Engineer: A methionine on a helix lies at the heart of this site on the phosphopantetheine-binding protein from Kribbella flavida, and our binder is a nanobody.

Target: MEHLQQTWPDAFEETVRSLLPAYPAQQPLPPDASFRSVGLDSLGIMTLVMRLQQRFAVRFPPAVVAIANFETPAAAWRTVSAALDDNS

Starting nanobody: QVQLVESGGGLVQAGGSLRLSCAASGYTYGDLVFGWFRQAPGKEREGVAAMDGDGGLILYADSVKGRFTISRDKGKNTVYLQMDSLKPEDTATYYCAARDFRAYSYDPTQWGQGTQVTVSS

Analyst: That is the target's Met46, flanked by Leu43 and Met50, with Asp41 and Arg51 supplying charge nearby. Numbering runs sequentially along each chain, not by an antibody scheme. All structures and outcomes here come from prediction, not experiment.

Engineer: What does changing the binder's Ile58 to Thr in CDR2 do?

Analyst: The mutant outperforms the start in silico and becomes the incumbent. Both side chains only graze the target's Met46 and Val65, so contacts don't explain the gain.

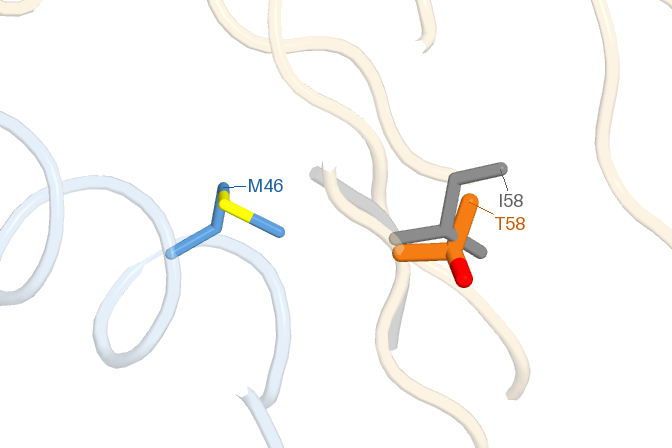
Ile58 to Thr beside Met46, with the old side chain gray, the new one orange and target residues blue. These views use one predicted model apiece and draw its polar contacts as dashes; some don't hold up in repeat predictions, and the text doesn't count them.

Engineer: What about Asp52 to Ala and Gly53 to Leu in CDR2, with Thr109 to Arg in CDR3?

Analyst: They are expected to enhance affinity, and all three carry forward. Ala52 keeps the target's Met50 and adds Met46, although the binder's Ala50 loses its packing there. Leu53, like the glycine, makes no steady contact. Where Thr109 only brushed the target's Leu43, Arg109 packs against it and forms a salt bridge with Asp41. Removing a charge beside methionine and pairing opposite charges both plausibly help, but the credit can't be divided.

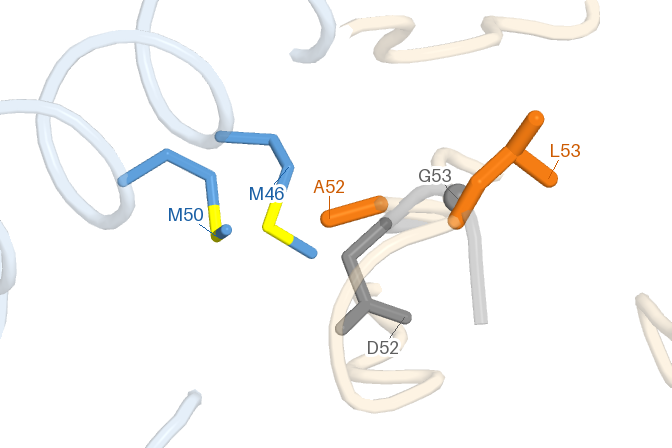
Asp52 to Ala and Gly53 to Leu, with target Met46 and Met50.

Engineer: And Val33 to Phe in CDR1, Asp54 to Ser in CDR2 and Ala103 to Lys in CDR3?

Analyst: This mutant badly underperforms the incumbent in silico, with no reliable docked arrangement. In the incumbent, Val33 rests on the target's Leu43 and Met46, Asp54 skims Met50, and Ala103's backbone hydrogen-bonds to Arg51. Crowding by the ring or repulsion between lysine and Arg51 is possible, but neither is isolated.

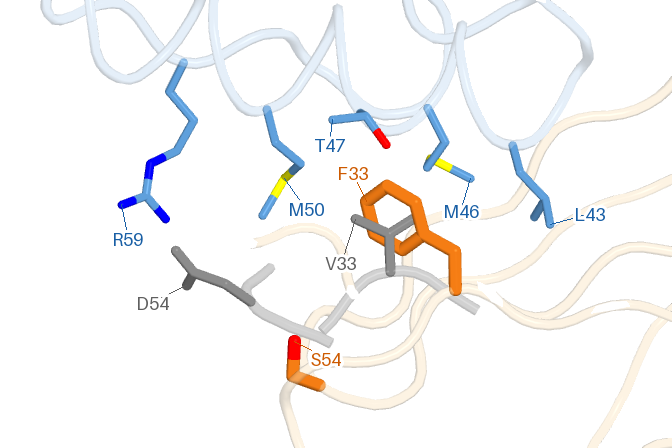
Val33 to Phe and Asp54 to Ser, with target residues including Leu43, Met46 and Met50.

Engineer: How does Arg102 to Tyr in CDR3 fare?

Analyst: It is predicted to destabilize the complex greatly. Arginine hardly reaches the target's Gln54, and tyrosine merely brushes Gln54 and Arg51, while the binder's Phe101 gains packing on Arg51. These contacts don't account for the loss.

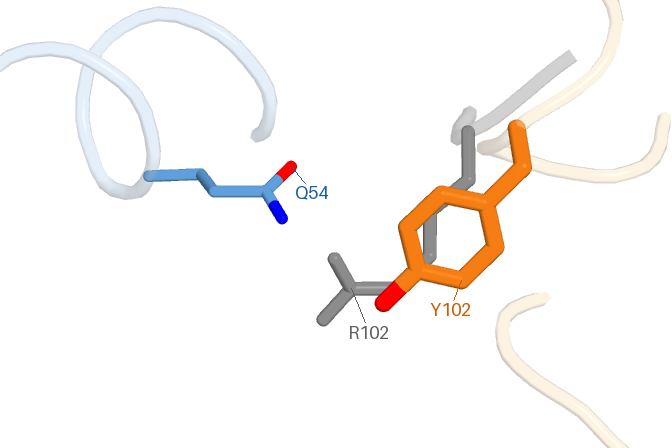
Arg102 to Tyr, with target Gln54.

Engineer: What happens with Ala52 to Tyr in CDR2?

Analyst: Expect reduced affinity. Alanine sits against both Met46 and Met50 of the target, whereas tyrosine retains only Met50. The ring may be too large to settle between them.

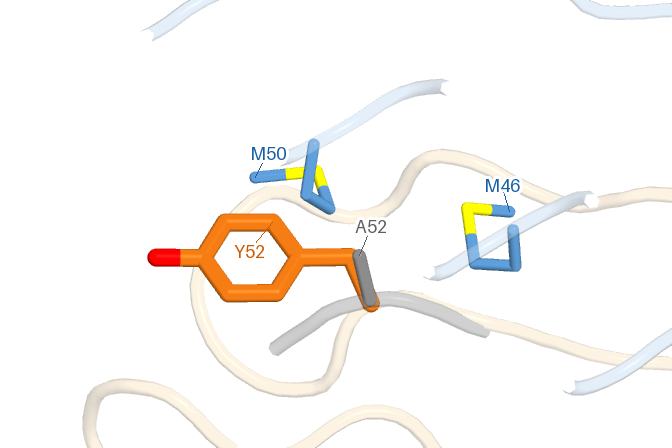
Ala52 to Tyr, with target Met46 and Met50.

Engineer: Take Asp54 to Trp and Leu59 to Tyr in CDR2, plus Arg102 to Asn in CDR3.

Analyst: The mutant underperforms by a wide margin in silico, and its placement is uncertain. Asp54 and Arg102 are peripheral, but Leu59 nestles among the target's Ile45, Met46, Val65, Ala66 and Ile67. Tyrosine may fit that hydrophobic patch poorly, though the other changes could be responsible.

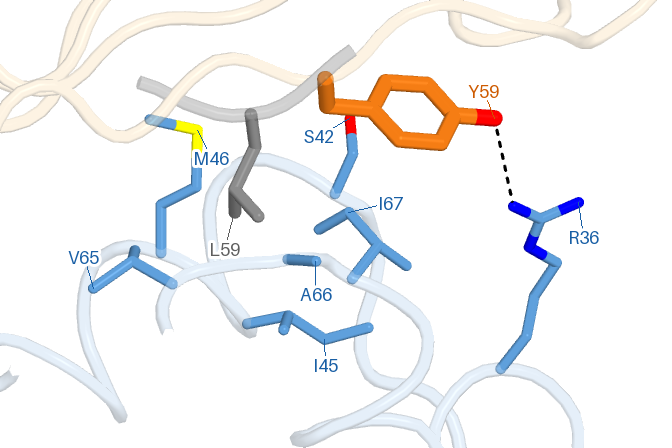
Leu59 to Tyr, with target residues including Ile45, Met46, Val65, Ala66 and Ile67.

Engineer: What comes of Gly35 to Ser in CDR1?

Analyst: Predicted affinity is essentially unchanged, so the incumbent stays. Glycine scarcely meets the target's Leu43; serine packs on it and hydrogen-bonds to Ser42. The new bond may only repay the cost of taking a hydroxyl out of water.

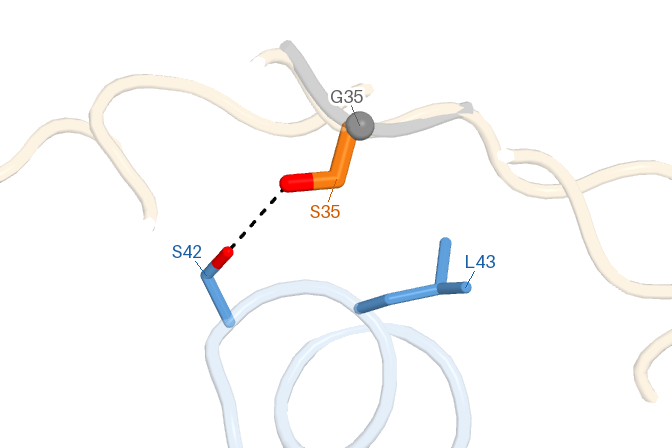
Gly35 to Ser, with target Ser42 and Leu43.

Engineer: And Val33 to Gln in CDR1, by itself?

Analyst: A sharp reduction in affinity is expected, and no dependable binding geometry emerges. Valine's compact, nonpolar side chain lies on the target's Leu43 and Met46, a surface that probably suits a longer, polar amide poorly.

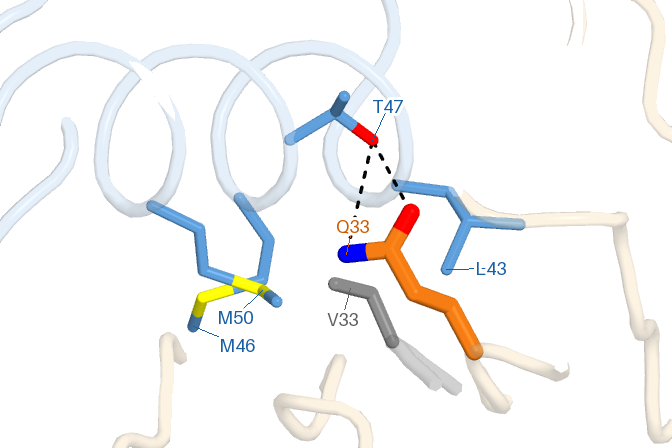
Val33 to Gln, with target Leu43, Met46, Thr47 and Met50.

Engineer: What about Val33 to His?

Analyst: Histidine is predicted to destabilize the complex severely. It keeps the target's Met46 and both packs on and hydrogen-bonds to Thr47, but gives up Leu43. The binder's Leu57, Arg99 and Arg109 also lose packing on the target's Pro62, Thr47 and Leu43, respectively. Every replacement here is bulkier than valine, which suggests that space is tight.

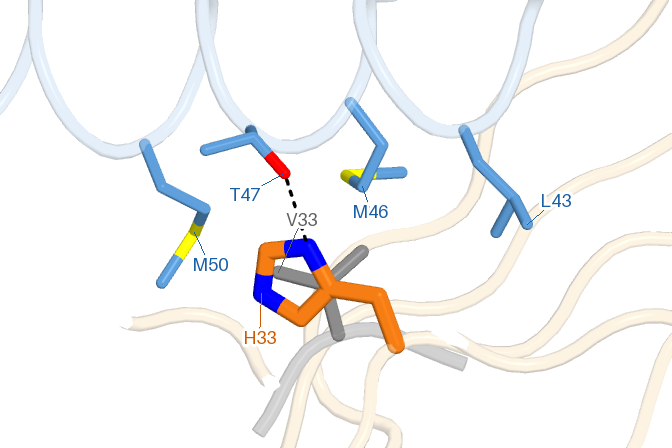
Val33 to His, with target Leu43, Met46, Thr47 and Met50.

Engineer: How does Arg109 to Asn in CDR3 compare?

Analyst: It underperforms the incumbent in silico. Packing on the target's Leu43 survives, but the salt bridge to Asp41 becomes a neutral hydrogen bond. The loss comes even though the binder's Arg99 no longer sits near the like-charged target Arg51, suggesting that the charge pair with Asp41 matters.

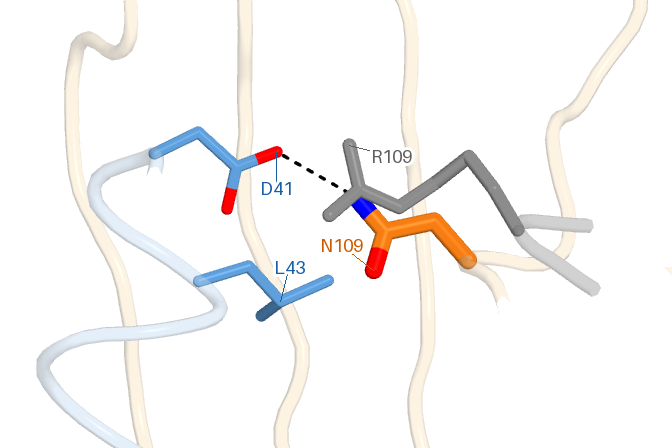
Arg109 to Asn, with target Asp41 and Leu43.

Engineer: Consider Leu57 to Tyr and Leu59 to Met in CDR2, with Tyr104 to Lys in CDR3.

Analyst: Together they are expected to reduce affinity. Tyr57 keeps leucine's contacts with the target's Met46, Pro62 and Val65, adds Met50 and Gln53, and hydrogen-bonds to Gln53 and the Phe60 backbone. Met59 covers the same patch as leucine. Lys104 loses tyrosine's packing on the target's Ser18 and Arg51, while the binder's Tyr106 picks up target Pro21. No single change can be blamed, but the added contacts bring no net benefit.

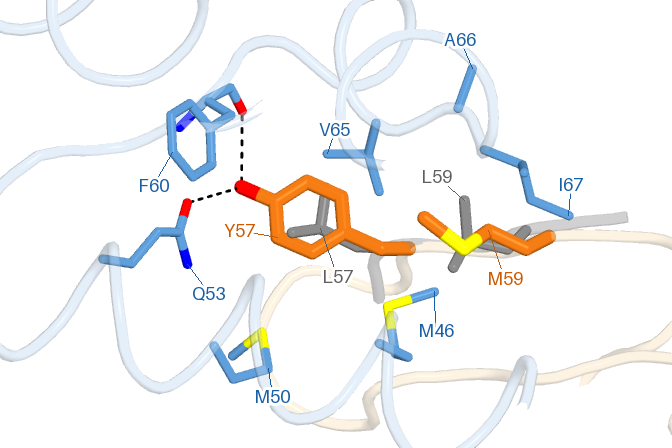
Leu57 to Tyr and Leu59 to Met, with target residues including Met46, Gln53, Phe60 and Val65.

Engineer: What of Phe34 to Ile and Gly35 to Thr in CDR1, with Arg102 to Ser in CDR3?

Analyst: The prediction is a strongly destabilized complex. Ile34 loses phenylalanine's faint touch on the target's Leu43, Thr35 packs there more than glycine does, and Ser102 grazes Gln54 as arginine does. Such small shifts leave the drop unexplained, although every mutant replacing Arg102 fares badly.

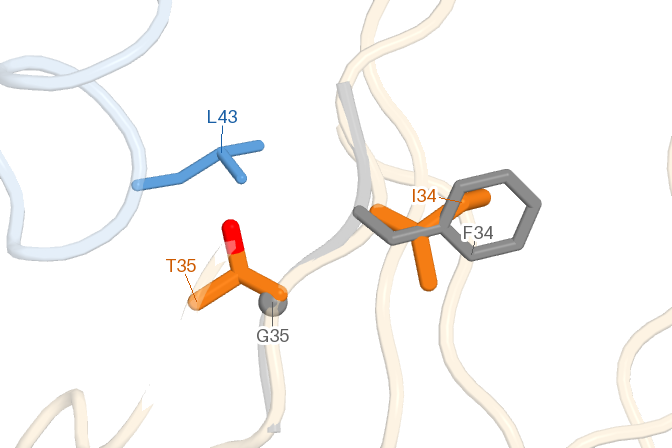
Gly35 to Thr and Phe34 to Ile, with target Leu43.

Engineer: And Leu32 to Tyr in CDR1, with Arg99 to Lys and Tyr104 to Pro in CDR3?

Analyst: The mutant roughly ties in silico and is not kept. Neither residue at 32 makes steady contact. Lys99 gives up arginine's packing on the target's Leu43 and Thr47, but also its closeness to positive Arg51. Pro104 loses Ser18 and only skims Arg51, while the binder's Ser105 hydrogen-bonds to the target's Ser18 backbone and packs on Pro21. Gains and losses may cancel.

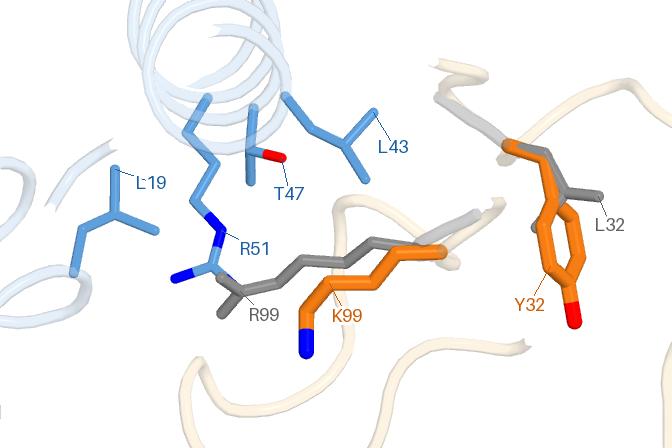
Arg99 to Lys and Leu32 to Tyr, with target Leu19, Leu43, Thr47 and Arg51.

Engineer: What about Phe34 to Met in CDR1, with Met51 to Phe and Thr58 to Ile in CDR2?

Analyst: Affinity is expected to fall. Before and after, position 34 just brushes the target's Leu43, 51 brushes Met46, and 58 brushes Met46 and Val65. Contacts offer no explanation, though restoring Ile58 undoes an earlier predicted gain.

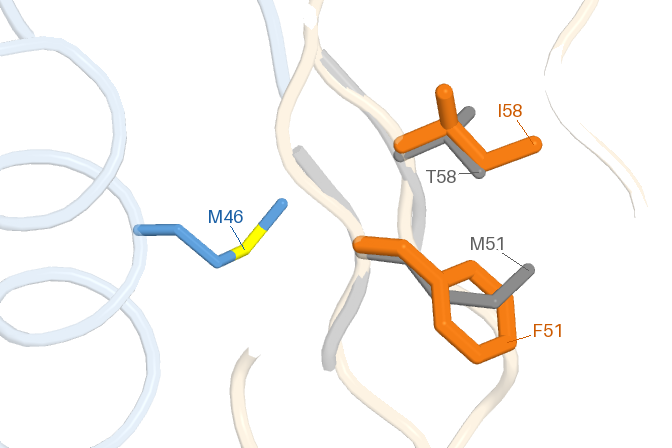
Thr58 to Ile and Met51 to Phe, with target Met46.

Engineer: How does Ala50 to Tyr in CDR2 do?

Analyst: It heavily underperforms in silico. Alanine lightly touches the target's Ser42 and Met46. Tyrosine packs on Leu43 and Met46, but the binder's framework Phe37 loses target Asp41, and Leu59 loses target Ile45. The ring may wedge its neighbours away.

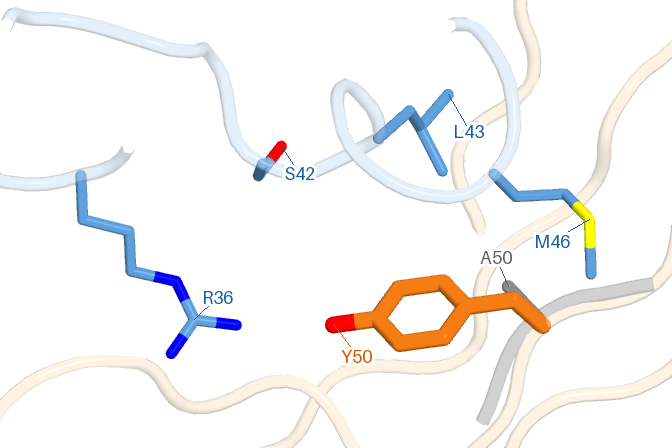
Ala50 to Tyr, with target Arg36, Ser42, Leu43 and Met46.

Engineer: And Ala52 to Met in CDR2?

Analyst: This is predicted to destabilize the complex substantially. Like tyrosine, methionine keeps the target's Met50 but loses alanine's contact with Met46. Being nonpolar is apparently not enough at this position, though the contacts don't show why methionine fares worse than tyrosine.

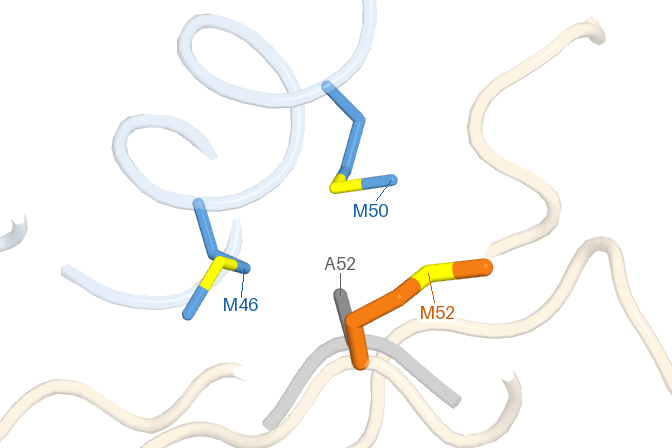
Ala52 to Met, with target Met46 and Met50.

Engineer: Which design comes out best?

Analyst: The one carrying Asp52 to Ala, Gly53 to Leu, Ile58 to Thr and Thr109 to Arg. It far outperforms the start in silico, with a confidently predicted interface.

Final nanobody: QVQLVESGGGLVQAGGSLRLSCAASGYTYGDLVFGWFRQAPGKEREGVAAMALDGGLTLYADSVKGRFTISRDKGKNTVYLQMDSLKPEDTATYYCAARDFRAYSYDPRQWGQGTQVTVSS

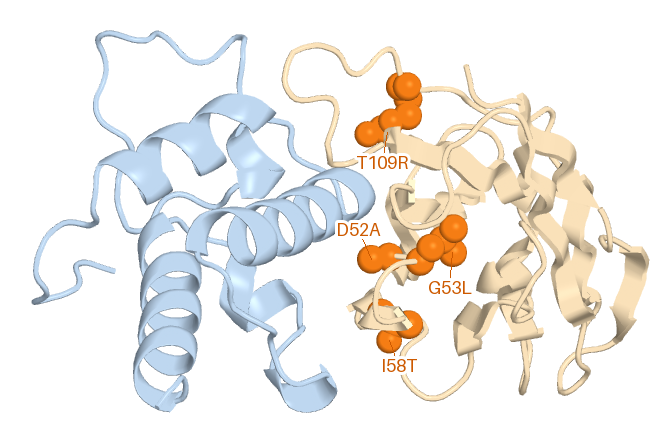
The whole final complex, with the target pale blue, the binder pale orange and side chains that differ from the start as orange spheres.

Engineer: So what does this target want from a binder?

Analyst: The predictions favor compact nonpolar side chains against the target's Leu43, Met46 and Met50: valine at binder position 33 and alanine at 52, with position 50 kept small. The binder's Leu57 and Leu59 extend that cover to the patch around target Val65, and Phe37 rests on target Asp41 and Leu43. Position 109 is best served by a long, positive side chain that pairs with Asp41. Phe101 packs on target Met50, and the backbone at binder positions 101 and 103 hydrogen-bonds to target Arg51.

The predictions also favor keeping the binder's Thr58 and Arg102, despite their faint contacts. They argue against extra bulk at 33, 50 and 52, and against trading the salt bridge or snug packing for a new hydrogen bond.